# Antibody Fv replacements against a Methanosarcinales transcriptional regulator

The target was a transcriptional regulator from Methanosarcinales, possibly a single domain of it.

Target sequence: MLSDLKIDKEVDLKGNICPYNFVLAKQALHELSKGDVLKLVVDDPLAVTEVPRGMEADGHKIMSVKQINKTDWEIVIQKKE

Starting Fv, with heavy (HC) and light (LC) chains each numbered sequentially: VH: QVQLVQSGAEVKKPGSSVKVSCKASGGNFNTDGIIWVRQAPGQGLEWMGRIIHLFDFTNYAQKFQGRVTITADKSTTTAYMELSSLRSEDTAVYYCAREPPIDLAGSIADWGQGTLVTVSS VL: DIQMTQSPSTLSASVGDRVTITCRASQSGSKYRAWYQQKPGKAPKLLIYKASNLESGVPSRFSGSGSGTEFTLTISSLQPDDFATYYCQQMDGYTSTFGQGTKLEIK

Modelled complex:
Amino acid sequence: MLSDLKIDKEVDLKGNICPYNFVLAKQALHELSKGDVLKLVVDDPLAVTEVPRGMEADGHKIMSVKQINKTDWEIVIQKKE
Amino acid sequence: QVQLVQSGAEVKKPGSSVKVSCKASGGNFNTDGIIWVRQAPGQGLEWMGRIIHLFDFTNYAQKFQGRVTITADKSTTTAYMELSSLRSEDTAVYYCAREPPIDLAGSIADWGQGTLVTVSS
Amino acid sequence: DIQMTQSPSTLSASVGDRVTITCRASQSGSKYRAWYQQKPGKAPKLLIYKASNLESGVPSRFSGSGSGTEFTLTISSLQPDDFATYYCQQMDGYTSTFGQGTKLEIK
């Protein structure tokens, strides 16, 4: 089941705007090992498109993007090898 | 309390470059954005660009792409804006300002005092 | 980069008047909208952030609204201190644009 995905780190980025969402997510991935999985929570609709776009451009894999309530989204990213 | 202190006024000839400094105190130099905004005499505000020192992440307005370079020095908590190939239309007051990642959603409450750059023959 | 059109360029009004200043953007970016007041020789002062939130210390006669590509600043009852130039701003992705300004003058 996809619900069995191991999350190596979770970061709450609610309140941040772009590009700060991307820059802070990049810092969090920098602290992880290759292949590790990062989960972000964001409340900026722009981040829902811009963070995945920037992370894919850096070579990382976007595992999922989903809305978890009226104002918040969850983005799951696997650090590149 | 955030303070932004800029270098003094400059007089430049057309075709030269200018580099304005902006020393920041207070706030978080790594994660706060430092933006540059200019205002020609009697004219409106123009957003020029930003740096976030973390990863030296920069963004420039299309109008200034290729002429502006924004840098930062963590050891002195100072940002710099360099504008090249100066023309008389570049005569303006140049402001730096702090762009916070949260609280004001990037809106600008903290401004430097401004630096007048005059471009004349 | 987006295009911003602010109107009117100059507005003459009397103390006690209700005034509205409008900005139109070429693209929507409603969460990232701000309004500034500037007096001669001074740096701009933030009035409204996130389209409709009052900055600390700003009188409640100022309000911001709008959606899509159009947003407004309203001053419900002008006071002498309100005669100044006003700028809108929209952030869009990684860049930002100011409107060209509205000079609010005493009639």

All structures and binding outcomes were computed predictions, untested by experiment.

## Candidate 1

When HC leucine 54 to tyrosine and HC proline 101 to tyrosine were introduced into the starting design, the first reference, predicted binding weakened sharply. HC Leu54 (CDR-H2) had rested against target Val23 and Gln27, and HC Pro101 (CDR-H3) against target Tyr20. No reliable pose emerged, perhaps because the added rings crowded this helical surface.

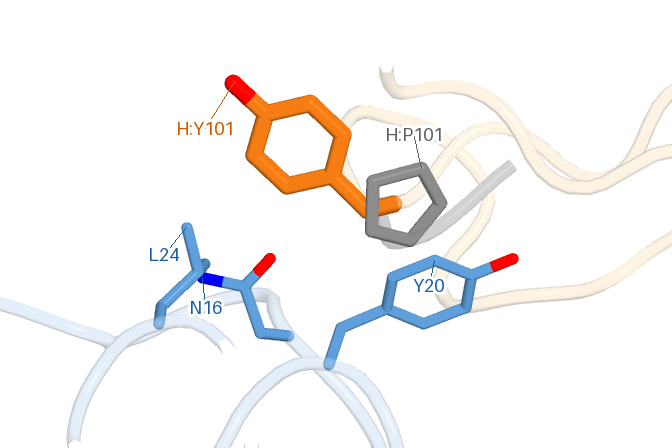
HC proline 101 to tyrosine (old side chain gray, new orange), with target Asn16, Tyr20 and Leu24 (blue). In every panel, a dashed line is a polar contact in that particular model; the description keeps to bonds found in a majority of the models.

## Candidate 2

Per the model, HC isoleucine 52 to glutamate with LC tyrosine 32 to arginine probably lowered affinity greatly. HC Ile52 had covered target Tyr20 and Val23, while LC Tyr32 (CDR-L1) lay against target Ile17 and hydrogen-bonded to Asp44. The variant could not be placed reliably; charges beside these nonpolar surfaces may have been costly.

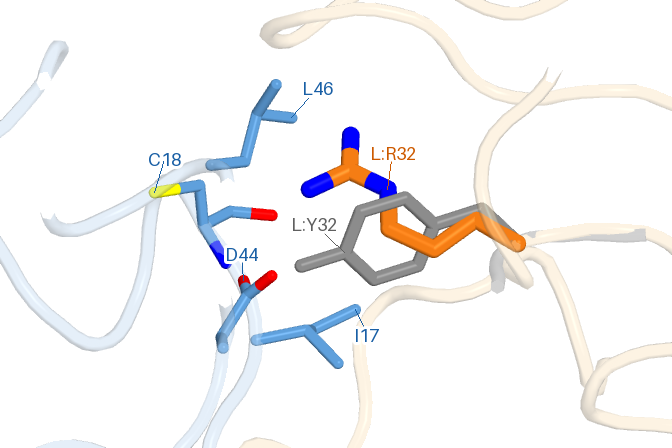
LC tyrosine 32 to arginine, overlaid on the reference pose, with target Ile17, Cys18, Asp44 and Leu46.

## Candidate 3

HC glycine 33 to leucine and HC asparagine 59 to phenylalanine were evaluated together and badly hurt predicted binding. The backbone of HC Gly33 (CDR-H1) had hydrogen-bonded to target Tyr20, and HC Asn59 had grazed target Pro19. No dependable complex formed, possibly because that close backbone approach left no room for a side chain.

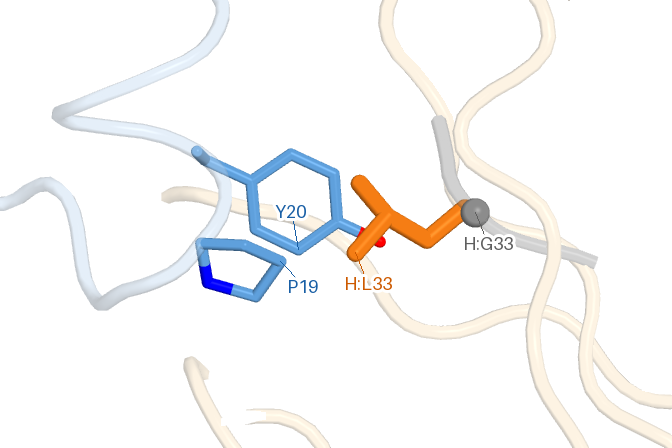
HC glycine 33 to leucine, overlaid on the reference pose, with target Pro19 and Tyr20.

## Candidate 4

With HC glycine 33 to proline and HC leucine 54 to arginine, predicted affinity fell steeply. The pose was too uncertain to interpret. Proline may have disturbed the backbone bond to target Tyr20, and arginine may have been too large for the space beside target Val23.

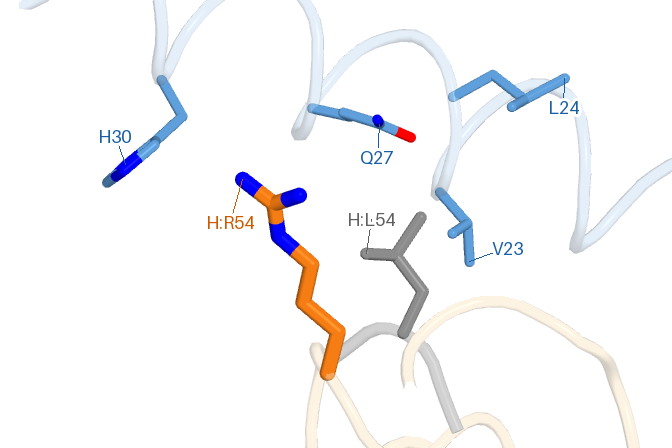
HC leucine 54 to arginine, with target Val23, Leu24, Gln27 and His30.

## Candidate 5

The variant carrying HC proline 101 to serine and LC tyrosine 94 to histidine was predicted to bind better and became the reference. The small HC Ser101 preserved contact with target Tyr20. LC Tyr94 (CDR-L3) had leaned on target Pro19, whereas histidine reached target Glu50 and hydrogen-bonded to it. Pairing a donor with that carboxylate plausibly helped, although neither replacement was tested alone.

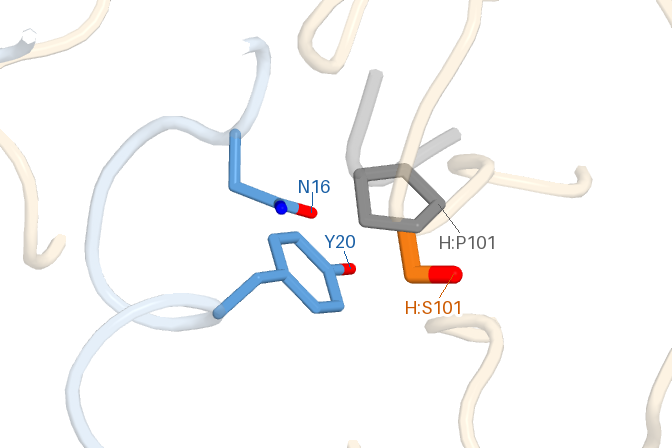
HC proline 101 to serine, with target Asn16 and Tyr20.

## Candidate 6

On this prediction, HC isoleucine 52 to tryptophan with HC isoleucine 102 to leucine would make binding much weaker. No credible pose was found. HC Ile102 had only brushed target Asn16, so the likelier problem was a bulky indole where HC Ile52 had fitted against target Tyr20 and Val23.

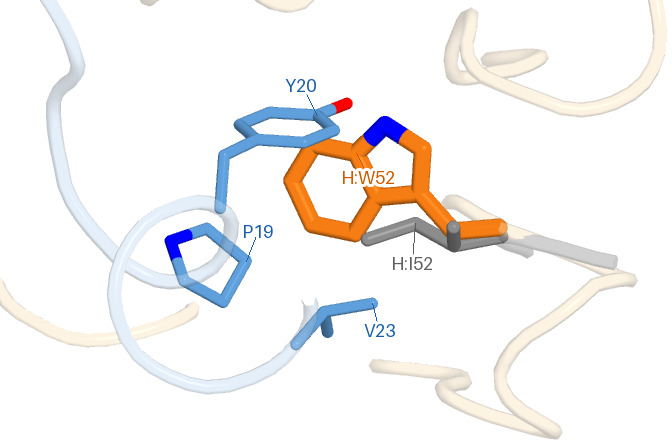
HC isoleucine 52 to tryptophan, overlaid on the reference pose, with target Pro19, Tyr20 and Val23.

## Candidate 7

When HC aspartate 32 to arginine and LC tyrosine 32 to glutamine were introduced, predicted binding was essentially unchanged, and the reference stayed. The Fv adopted a different pose, with HC position 32 glancing off target Gln27 instead of Tyr20. LC Gln32 gave up the tyrosine's contacts with target Ile17, Asp44 and Leu46, but hydrogen-bonded to Asn16 and, backbone to backbone, to Gly15. These bonds may have offset the loss.

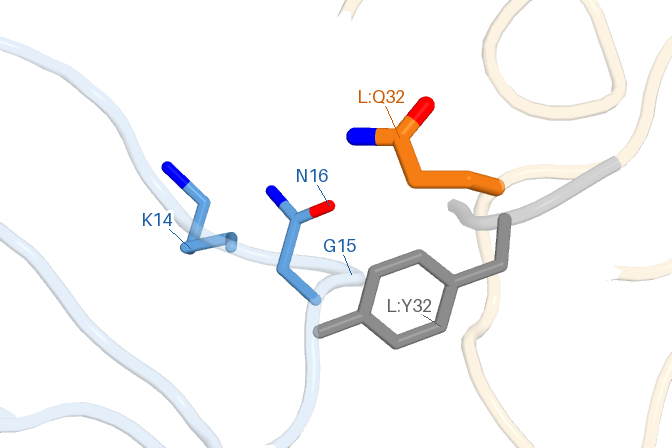
LC tyrosine 32 to glutamine, with the reference overlaid on the new pose, beside target Lys14, Gly15 and Asn16.

## Candidate 8

Per the model, HC isoleucine 102 to lysine with LC glutamate 55 to glutamine probably boosted affinity, and both were carried forward. Where isoleucine had skimmed target Asn16, the longer, flexible lysine lay against both Gly15 and Asn16. LC position 55 (CDR-L2) made no lasting target contact in either form. The added loop contact offered one explanation, but an indirect effect of removing the LC charge remained possible.

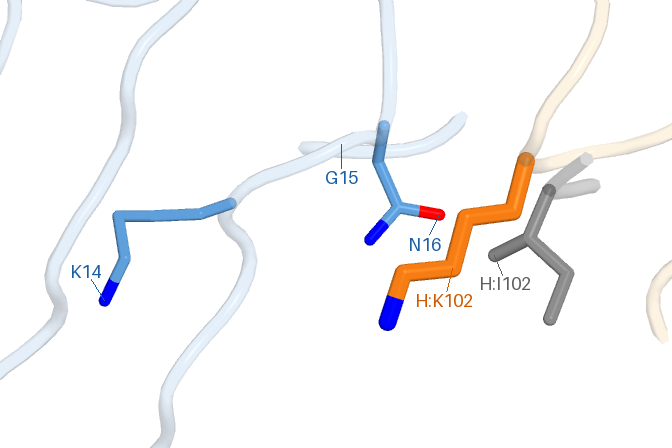
HC isoleucine 102 to lysine, with target Lys14, Gly15 and Asn16.

## Candidate 9

HC glycine 33 to threonine, evaluated with HC alanine 105 to threonine, severely hurt predicted binding. The complex could not be modelled with confidence. HC Ala105 (CDR-H3) had only lightly touched target Ile17, so suspicion fell mainly on the branched side chain added where the HC backbone met target Tyr20.

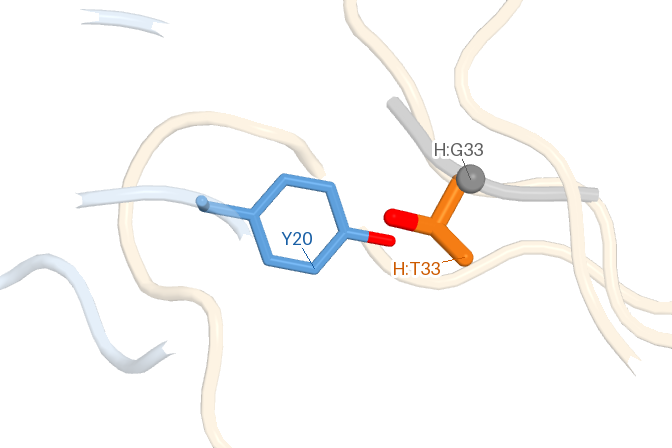
HC glycine 33 to threonine, overlaid on the reference pose, with target Tyr20.

## Candidate 10

With HC glycine 33 to asparagine and HC aspartate 103 to asparagine, computed affinity dropped sharply. No trustworthy pose remained. HC Asp103 had been marginal, just reaching target Gly15. Even an unbranched beta carbon and a polar amide seemed unable to substitute for glycine beside target Tyr20.

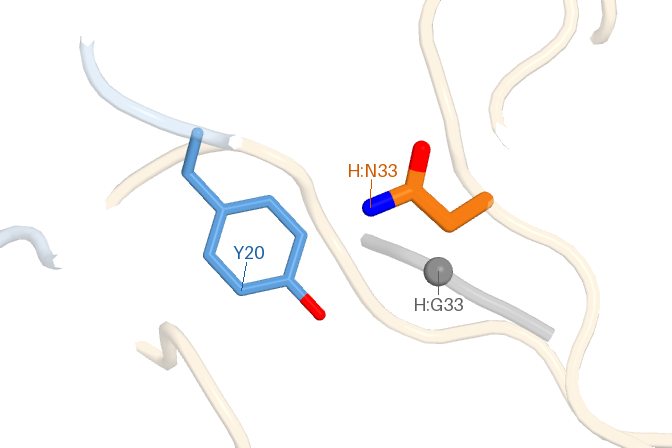
HC glycine 33 to asparagine, with target Tyr20.

## Candidate 11

The variant combining HC phenylalanine 55 to serine and LC tyrosine 32 to leucine was predicted to bind worse and was dropped. HC Phe55 (CDR-H2) had covered target Lys26, Gln27 and His30; serine only skimmed Phe22, Val23 and Lys26, probably being too small to bury much surface. LC Leu32 kept just a faint contact with target Ile17. HC Thr31 gained contacts with target Val23 and Gln27, but HC Glu99 lost its backbone hydrogen bond to target Tyr20.

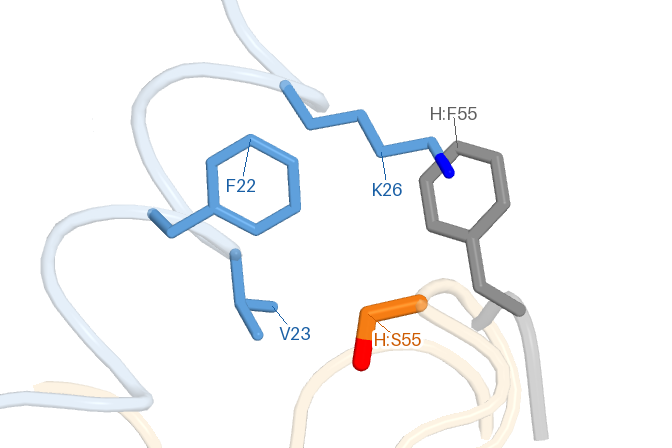
HC phenylalanine 55 to serine, with the reference overlaid on the new pose, beside target Phe22, Val23 and Lys26.

## Candidate 12

On this prediction, HC proline 100 to methionine with LC tyrosine 32 to asparagine would leave binding about the same, so neither was kept. HC Met100 lost proline's slight contact with target Tyr20, and LC Asn32 only grazed target Ile17. Backbone hydrogen bonds linking HC Glu99 to target Tyr20 and LC Lys31 to target Asp43 vanished, while HC Ser101 gained a bond to target Asn16. The contacts did not fully explain the tie.

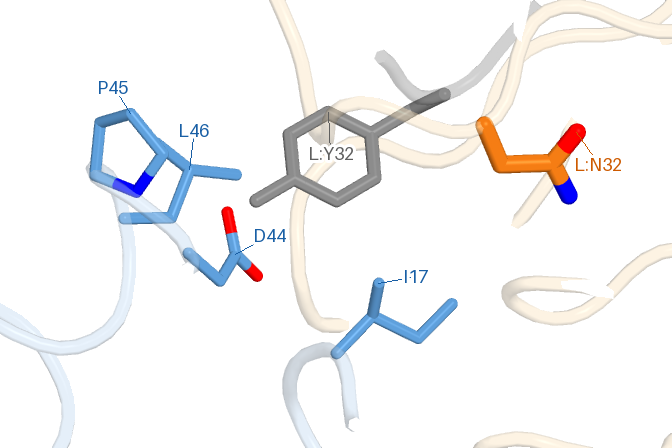
LC tyrosine 32 to asparagine, with target Ile17, Asp44, Pro45 and Leu46.

## Candidate 13

When HC glycine 33 to valine and HC alanine 105 to isoleucine were introduced, predicted binding weakened drastically. Again the Fv found no reliable placement. Both added branched bulk, beside target Tyr20 and Ile17 respectively. The repeated losses at HC position 33 suggested a need for glycine, though each involved a second replacement.

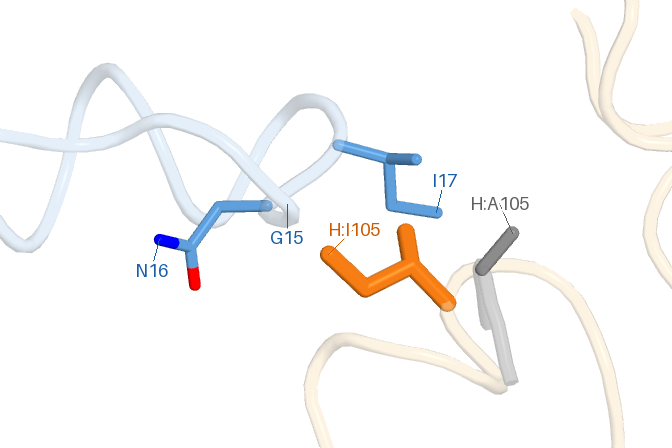
HC alanine 105 to isoleucine, overlaid on the reference pose, with target Gly15, Asn16 and Ile17.

## Candidate 14

Per the model, HC glutamate 99 to leucine with LC lysine 31 to arginine probably reduced affinity greatly. HC Glu99 had held target Tyr20 through side-chain and backbone hydrogen bonds; leucine instead met target Ile17 in a shifted pose. LC Arg31 retained the salt bridge to target Asp43, added another to Asp72 and hydrogen-bonded to Thr71. These gains apparently could not repay the lost Tyr20 bonds and the separation of HC Ile52 and Leu54 from target Val23.

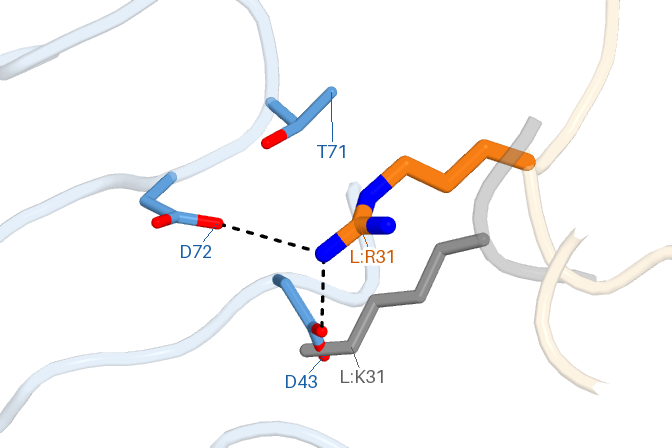
LC lysine 31 to arginine, with the reference overlaid on the new pose, beside target Asp43, Thr71 and Asp72.

## Candidate 15

HC arginine 50 to lysine, evaluated with LC tyrosine 32 to isoleucine, greatly hurt predicted binding. HC Arg50 had lain against target Pro19, whereas lysine, lacking the flat guanidinium group, only brushed Pro19 and Tyr20. LC Ile32 kept target Ile17 but lost Asp44 and Leu46. Neighboring CDR-H2 residues also released target Phe22 and Gln27. Because other candidates tolerated losing LC Tyr32, the HC changes may have mattered more.

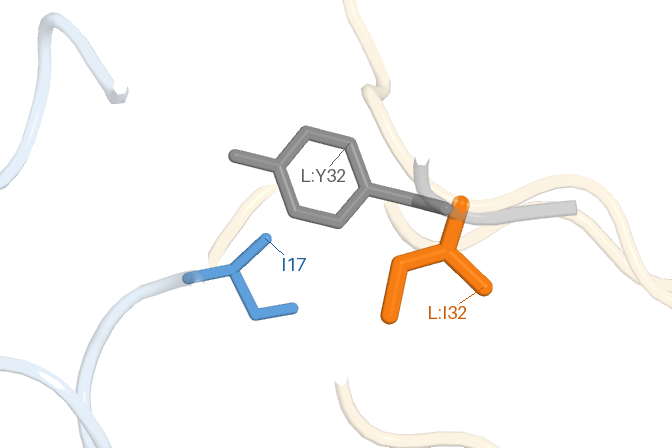
LC tyrosine 32 to isoleucine, with the reference overlaid on the new pose, beside target Ile17.

## Candidate 16

With HC phenylalanine 55 to leucine and LC serine 96 to isoleucine, predicted affinity rose, and this became the reference. The pose shifted, and HC Leu55 settled against target Phe22, Val23 and Lys26, the patch serine had only skimmed. A medium-sized hydrophobic side chain plausibly suited it. LC position 96 had no persistent target contact before or after, but could have acted indirectly. HC Arg50 left target Pro19 as HC Ile52 reached it. HC Thr31 gained target Val23 and Gln27, though it had also done so in candidates 11 and 15.

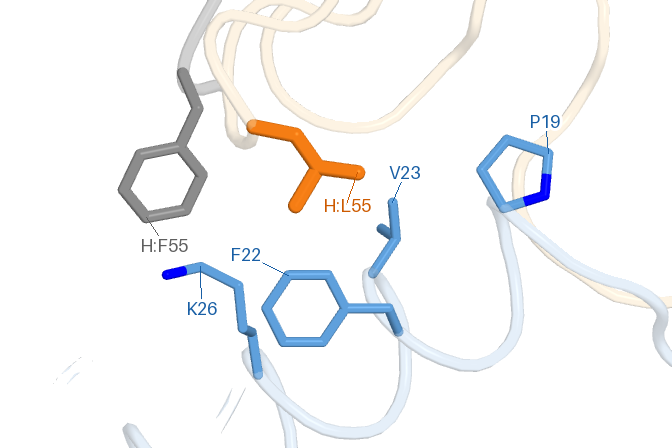
HC phenylalanine 55 to leucine, with the reference overlaid on the new pose, beside target Pro19, Phe22, Val23 and Lys26.

## Final design and target preferences

Candidate 16 was the best overall, with a confidently modelled interface and far better predicted binding than the start. It carried HC Leu55, Ser101 and Lys102, and LC Gln55, His94 and Ile96.

Final sequence: VH: QVQLVQSGAEVKKPGSSVKVSCKASGGNFNTDGIIWVRQAPGQGLEWMGRIIHLLDFTNYAQKFQGRVTITADKSTTTAYMELSSLRSEDTAVYYCAREPSKDLAGSIADWGQGTLVTVSS VL: DIQMTQSPSTLSASVGDRVTITCRASQSGSKYRAWYQQKPGKAPKLLIYKASNLQSGVPSRFSGSGSGTEFTLTISSLQPDDFATYYCQQMDGHTITFGQGTKLEIK

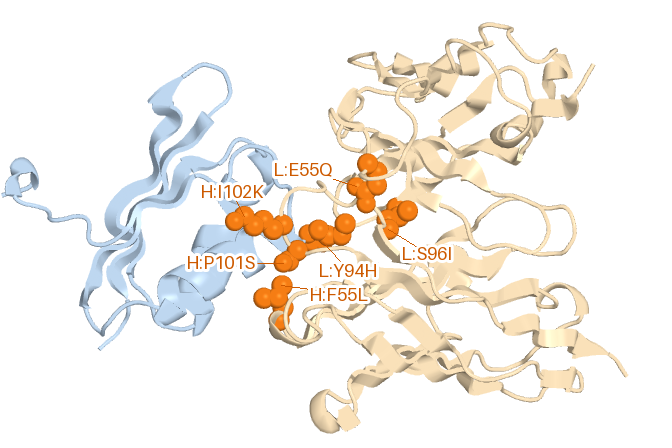
The final complex, with the target pale blue, the binder pale orange and side chains differing from the start as orange spheres.

The predictions favored an interface centered on target Tyr20, hydrogen-bonded by the HC Gly33 backbone and HC Glu99, and flanked by the small HC Ser101. Moderately sized hydrophobic residues at HC 52, 54 and 55 suited the helical face spanning target Pro19 to Lys26.

Around this core, they favored a hydrogen-bond donor at LC 94 for target Glu50, a positive charge at LC 31 for target Asp43, and the long HC Lys102, which finally lay against target Leu24. LC Tyr32 and Met91 covered target Ile17, although LC 32 accepted glutamine or asparagine in paired replacements.

With the caveat that every replacement came in a pair, the predictions argued against any side chain at HC 33, charge or large rings at HC 52 and 54, tyrosine at HC 101, serine at HC 55, lysine at HC 50, and giving up HC Glu99's bonds to target Tyr20 for peripheral salt bridges.